Student: The target is a CENP-V/GFA domain-containing protein from Dendrothele bispora, possibly just one domain of it: MSSSQTREGTCLCEANKFTVKGDPMSYFVCHCSNCKKQAGSAFTACVVFKDENIDLTGSQNMGQFADSKTKSGSTMIRHFCNKCGSTMLARPDQNHLPNNWIVPASLIEGHEAWTPQKEFFSENKCAFVKDLEIISTDKA

The starting design is an 80-residue minibinder: GFKKLTVADVEKLEKLSIKELYKIAVKEFYQDLIKQRPGKSSKAIDELSLALSDLGSGSDAAKAEFLRVLYDFVSNDDDQ

How does it sit?

Tutor: Every structure and outcome here is a prediction, with no binding measurements behind it. The binder's helix 4 lies across the target's strands, with Leu50 against target Met25, Ser26 and Val48. Binder Asp46 and Asp54 form salt bridges with target Lys50 and Lys118. Helices 2 and 3 meet two target loops, around Ser72 and Leu97.

Student: The opening round makes K27S, Q31I and G56S. Binder Lys27 has no steady contact, Gln31 grazes target His96 and Leu97, and Gly56 makes a backbone hydrogen bond to target Ser72. What happens?

Tutor: The modelled interaction gets stronger, and this becomes the incumbent, the design that subsequent changes build on and are compared with. Ile31 packs on target Leu97, which Ser27 brushes. Ser56 adds a backbone hydrogen bond to target Ser74 and rests against Pro92. Burying nonpolar surface probably helps, though the changes share the credit.

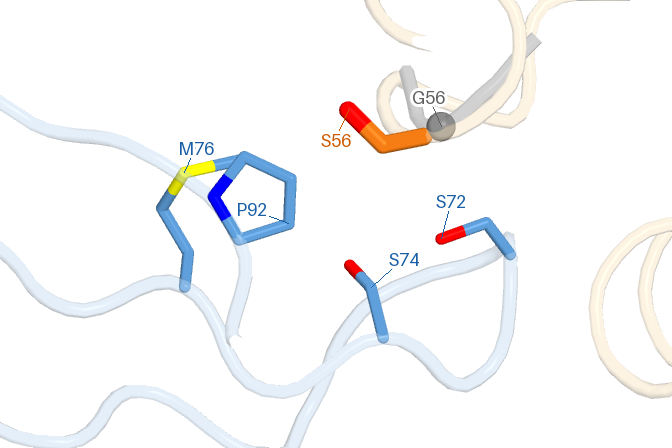
G56S beside target Ser72, Ser74, Met76 and Pro92, with the old side chain gray, the new one orange and target residues blue. In every panel, a dashed line is a polar contact in that particular model; the text counts only contacts that most of the models share.

Student: What about I18H, K19Y and S27F? Binder Ile18 leans on target Ser72, Lys19 on Lys71 and Ser72, and Ser27 skims Leu97.

Tutor: The predicted effect is strongly negative, and no reliable pose emerges. Three new rings may be too bulky beside these loops.

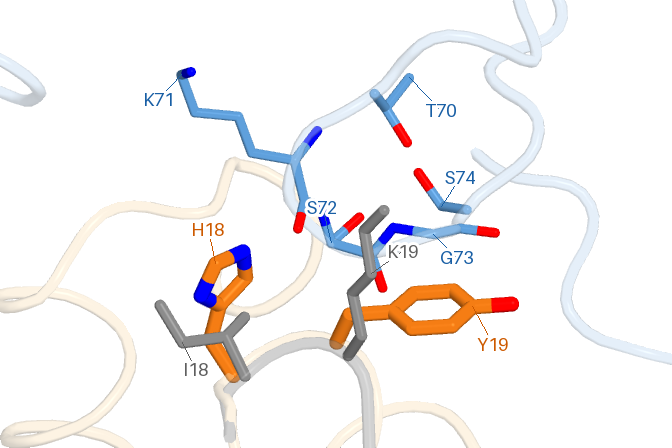
K19Y and I18H overlaid on the earlier pose, near target Thr70 through Ser74.

Student: And V26S with S49A? Binder Val26 packs on target Gln94 and bonds through its backbone to Asn95, while Ser49 hydrogen-bonds to Asn100.

Tutor: They are predicted to be harmful. Ser26 only grazes target His96. Ala49 contacts target Leu97 and Pro98, but has no hydroxyl for Asn100, and binder Ser53 loses its bond to Asn100 too. Lost packing or lost hydrogen bonding could be responsible.

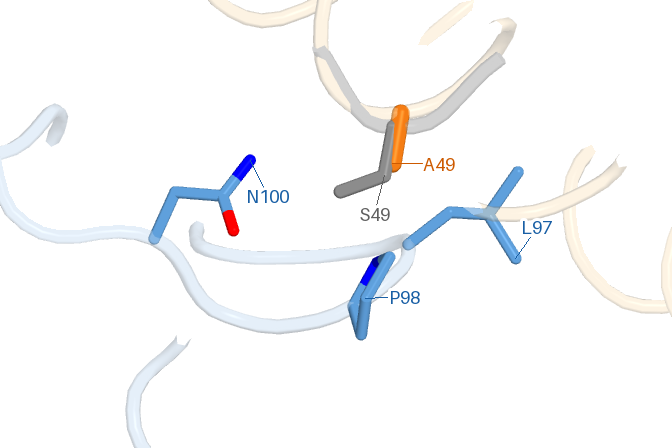
S49A with target Leu97, Pro98 and Asn100.

Student: Suppose V26S comes with L52V? Binder Leu52, like Val26, rests on target Gln94.

Tutor: The modelled interaction gets weaker. Ser26 hardly reaches target Gln94 or His96, Val52 moves to Leu97, and binder Ile31 trades Leu97 for His96. Smaller side chains seem to support this loop less well.

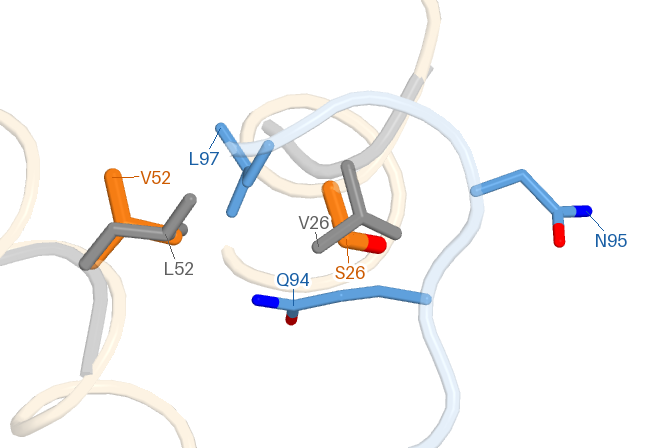
V26S and L52V with target Gln94, Asn95 and Leu97.

Student: How do S56L and S57R fare? Binder Ser56 holds target Ser72, Ser74 and Pro92, and Ser57 lightly touches Lys71, Ser72, Phe120 and Phe121.

Tutor: They are predicted to be severely damaging, leaving the binder's placement uncertain. Leucine may crowd the loop that Ser56 bonds to, and arginine may put a charge among nonpolar rings.

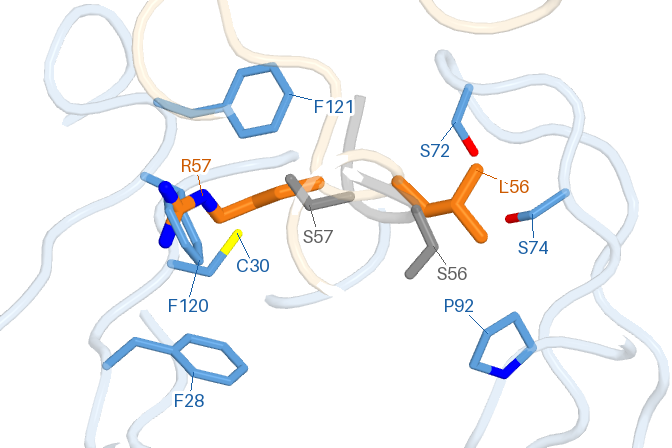
S56L and S57R overlaid on the earlier pose, with target Phe28, Ser72, Ser74, Pro92, Phe120 and Phe121.

Student: Take D46I, S49L and G58V. Binder Asp46 pairs with target Lys50, Ser49 bonds to Asn100, and Gly58 skims Lys71, Ser72 and Phe121.

Tutor: The set is predicted to be highly deleterious, with no dependable pose. Isoleucine and leucine cannot replace those polar side-chain bonds, and valine may restrict a loop that glycine leaves flexible.

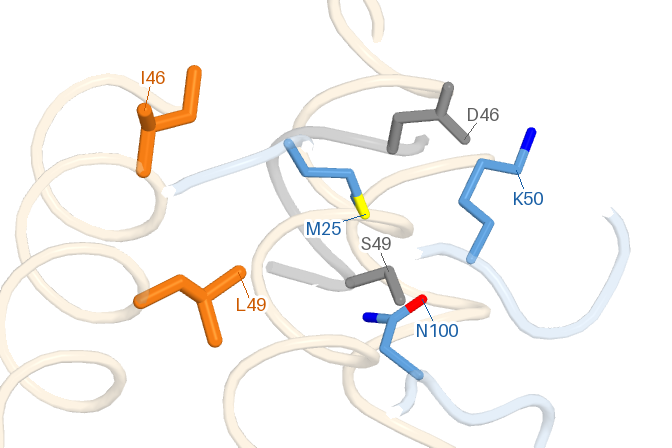
D46I and S49L overlaid on the earlier pose, with target Met25, Lys50 and Asn100.

Student: What of A25K, S27F and L52M? Binder Ala25 and Ser27 brush target Leu97, and Leu52 contacts Gln94.

Tutor: The predicted effect is sharply negative, and the complex cannot be placed with confidence. Added bulk near target Leu97 is a possible cause, though such light contacts explain little.

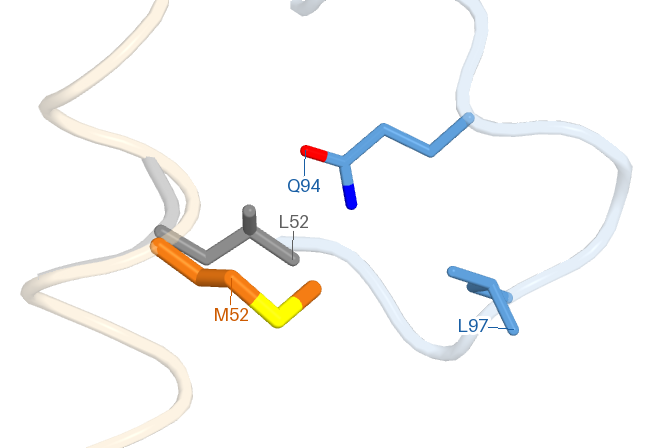
L52M overlaid on the earlier pose, with target Gln94 and Leu97.

Student: Now I31Y, S49T and S56I. Binder Ile31 sits on target Leu97, Ser49 bonds to Asn100, and Ser56 meets Ser72, Ser74 and Pro92. The result?

Tutor: The modelled interaction gets much weaker. Tyr31 bonds to the backbone of target His96, Thr49 packs on Pro98, and Ile56 adds Met76. However, the hydrogen bonds from binder positions 49 and 53 to Asn100 disappear, as does the one from 56 to Ser74. The new contacts apparently cannot make up for those bonds.

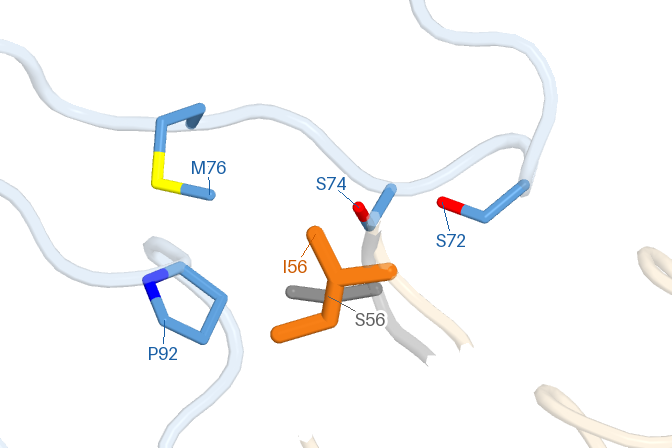
S56I with target Ser72, Ser74, Met76 and Pro92.

Student: Consider Y22S, D46Q and L50N. Binder Tyr22 lies on target Ser72 and Ser74 and hydrogen-bonds to Gln94. Asp46 pairs with target Lys50, and Leu50 covers Met25, Ser26 and Val48.

Tutor: These are predicted to be very harmful, and no trustworthy pose remains. A ring, a charge and a hydrophobic contact go at once, and any of them could matter.

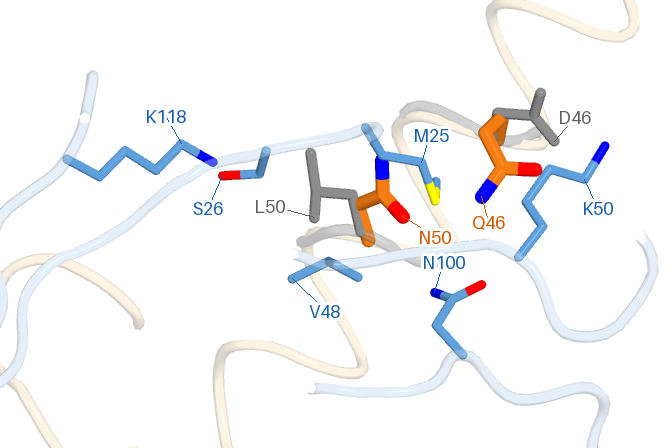
L50N and D46Q overlaid on the earlier pose, with target Met25, Ser26, Val48 and Lys50.

Student: What about D46E, G58E and S59N? Binder Asp46 has its salt bridge, Gly58 grazes target Lys71, Ser72 and Phe121, and Ser59 rests on Phe120 and Phe121.

Tutor: The predicted effect is heavily negative, without a credible pose. Glutamate keeps the charge at 46, so either its extra length matters or the changes in the binder's loop cause the trouble.

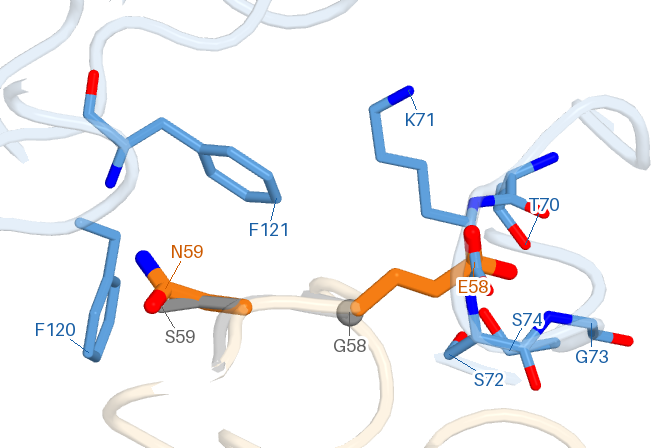
S59N and G58E overlaid on the earlier pose, with target Thr70 through Ser74, Phe120 and Phe121.

Student: And A25K with D46S, where binder Ala25 skims target Leu97 and Asp46 pairs with Lys50?

Tutor: The pair is predicted to be strongly deleterious, and the pose is again unresolved. Serine cannot form the salt bridge, although A25K also appears in another variant without a reliable pose and may contribute.

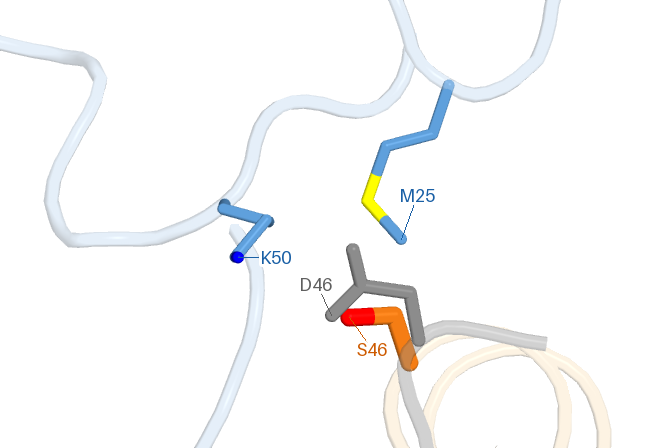
D46S overlaid on the earlier pose, with target Met25 and Lys50.

Student: How about Y22R and V26S? Binder Tyr22 spans target Ser72, Ser74 and Gln94, while Val26 meets Gln94 and Asn95.

Tutor: The modelled interaction gets far weaker. The pose shifts, Arg22 hydrogen-bonds to target Ser74 and His96, and Ser26 has no lasting contact. Binder Ser56 also loses its bond to Ser74. A flexible arginine may brace the two loops less well than a rigid ring.

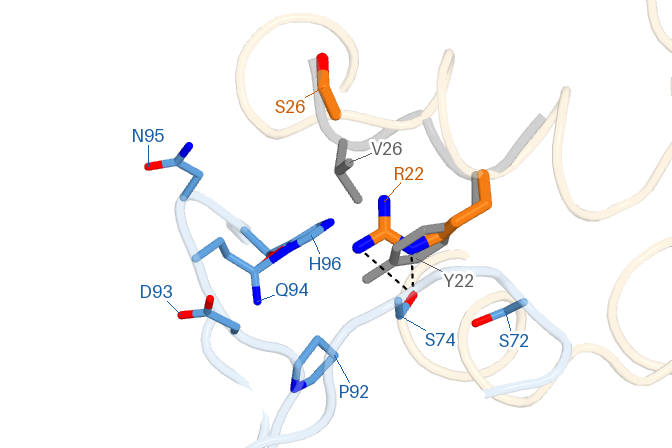
Y22R and V26S with target Ser72, Ser74 and Pro92 through His96.

Student: Then D46Y, D54A and L55A? Binder Asp46 pairs with target Lys50, Asp54 pairs with Lys118 and touches Phe120, and Leu55 grazes Ser72.

Tutor: They are predicted to be badly damaging, yielding no convincing pose. Removing the partners of both target lysines is a plausible reason.

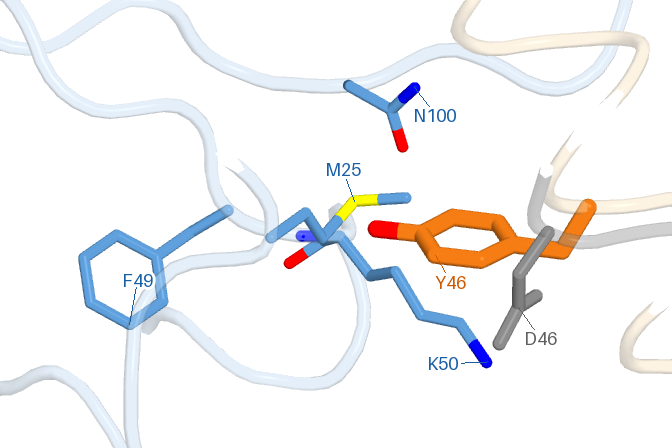
D46Y overlaid on the earlier pose, with target Met25, Phe49, Lys50 and Asn100.

Student: What do I18V and L52V do? Binder Ile18 contacts target Ser72, and Leu52 contacts Gln94.

Tutor: Their predicted effect is negative. Val18 makes no steady contact, Val52 moves to target Pro98, and binder Val26 loses its backbone bond to Asn95. Valine stays hydrophobic but probably lacks the reach.

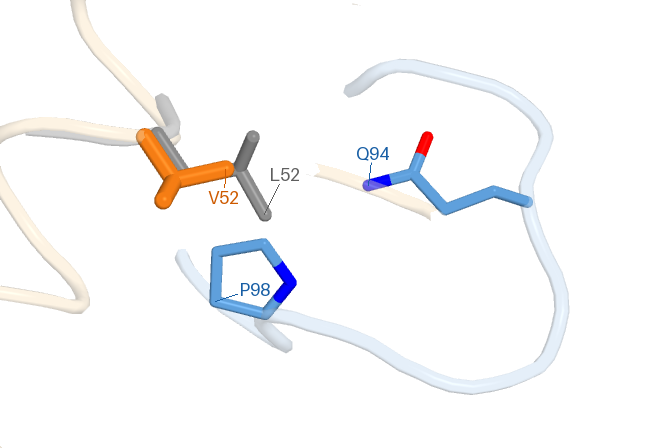
L52V with target Gln94 and Pro98.

Student: And L55M with S57A? Binder Leu55 brushes target Ser72, and Ser57 brushes Lys71, Ser72, Phe120 and Phe121.

Tutor: These are predicted to be harmful. Met55 still just grazes target Ser72, while Ala57 skims Thr70, Lys71, Ser72 and Phe121. Such similar contacts leave the loss unexplained.

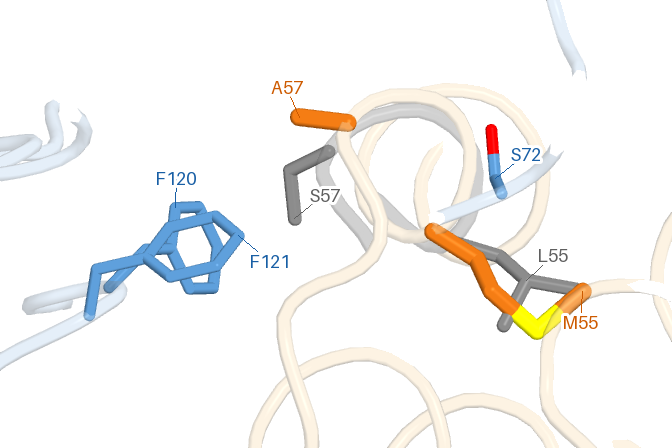
S57A and L55M with target Ser72, Phe120 and Phe121.

Student: What about S53T and S57L? Binder Ser53 hydrogen-bonds to target Asn100, and Ser57 has those same light contacts.

Tutor: The pair is predicted to be beneficial and becomes the incumbent. Thr53 keeps the bond to target Asn100 and adds packing on Ile102, while Leu57 settles against Phe28 and Phe120. Leucine may supply the nonpolar bulk that alanine lacks, without arginine's charge, though neither change is tested alone.

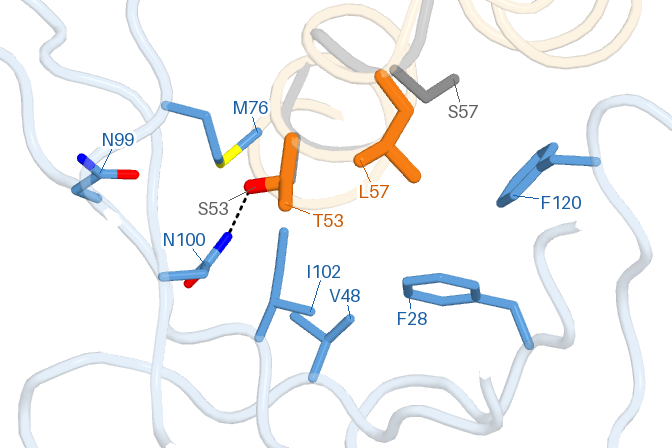
S57L and S53T with target Phe28, Asn100, Ile102 and Phe120.

Student: And L50F with G58Y? Binder Leu50 lies on target Met25, Ser26 and Val48, and Gly58 skims Lys71, Ser72 and Phe121.

Tutor: The modelled interaction gets much weaker, with no secure pose. Phenylalanine may not fit leucine's site, but every variant replacing Gly58 loses its pose, so the cause is uncertain.

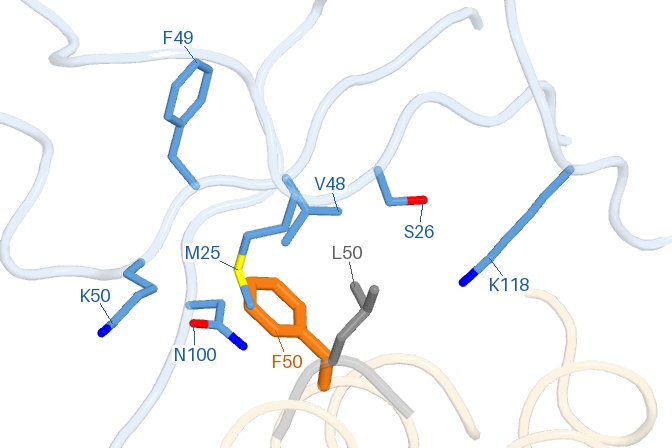
L50F overlaid on the earlier pose, with target Met25, Ser26, Val48 and Lys50.

Student: Which design comes out best overall?

Tutor: The one carrying K27S, Q31I, G56S, S53T and S57L. Its modelled interaction is far stronger than the starting design's, and its interface is predicted with confidence: GFKKLTVADVEKLEKLSIKELYKIAVSEFYIDLIKQRPGKSSKAIDELSLALTDLSLGSDAAKAEFLRVLYDFVSNDDDQ

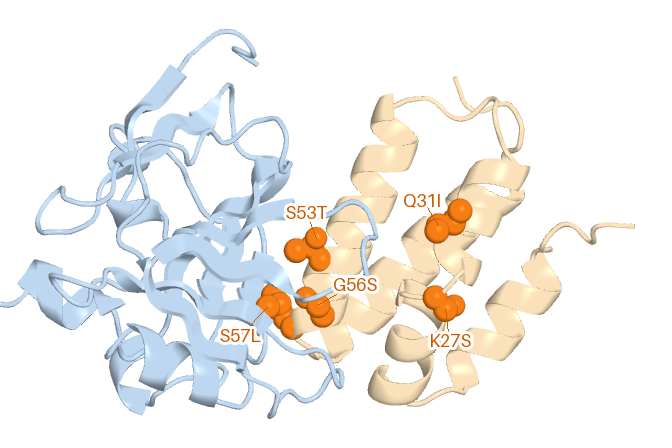
The whole final complex, with the target pale blue, the binder pale orange and side chains that differ from the start as orange spheres.

Student: So what does this target want from a binder?

Tutor: Because the changes come in groups, each preference is an inference. Along helix 4, the predictions favor Leu50 on target Met25, Ser26 and Val48, and Leu57 against Phe28 and Phe120. Binder Asp46 and Asp54 suit the target's Lys50 and Lys118. Small hydroxyl side chains, Ser49 and Thr53, suit target Asn100, with threonine also reaching Ile102. A small Ser56 lets the backbone bond to target Ser72 and Ser74.

At the target's loops, the predictions favor binder Ile18 and Tyr22 against Ser72, Val26 and Leu52 against Gln94, and Tyr30 and Ile31 against Leu97. They argue against shortening the side chains at binder positions 18, 26 and 52, adding bulk at 25, 27, 56 or 58, and giving up the salt bridges or hydrogen bonds for extra packing.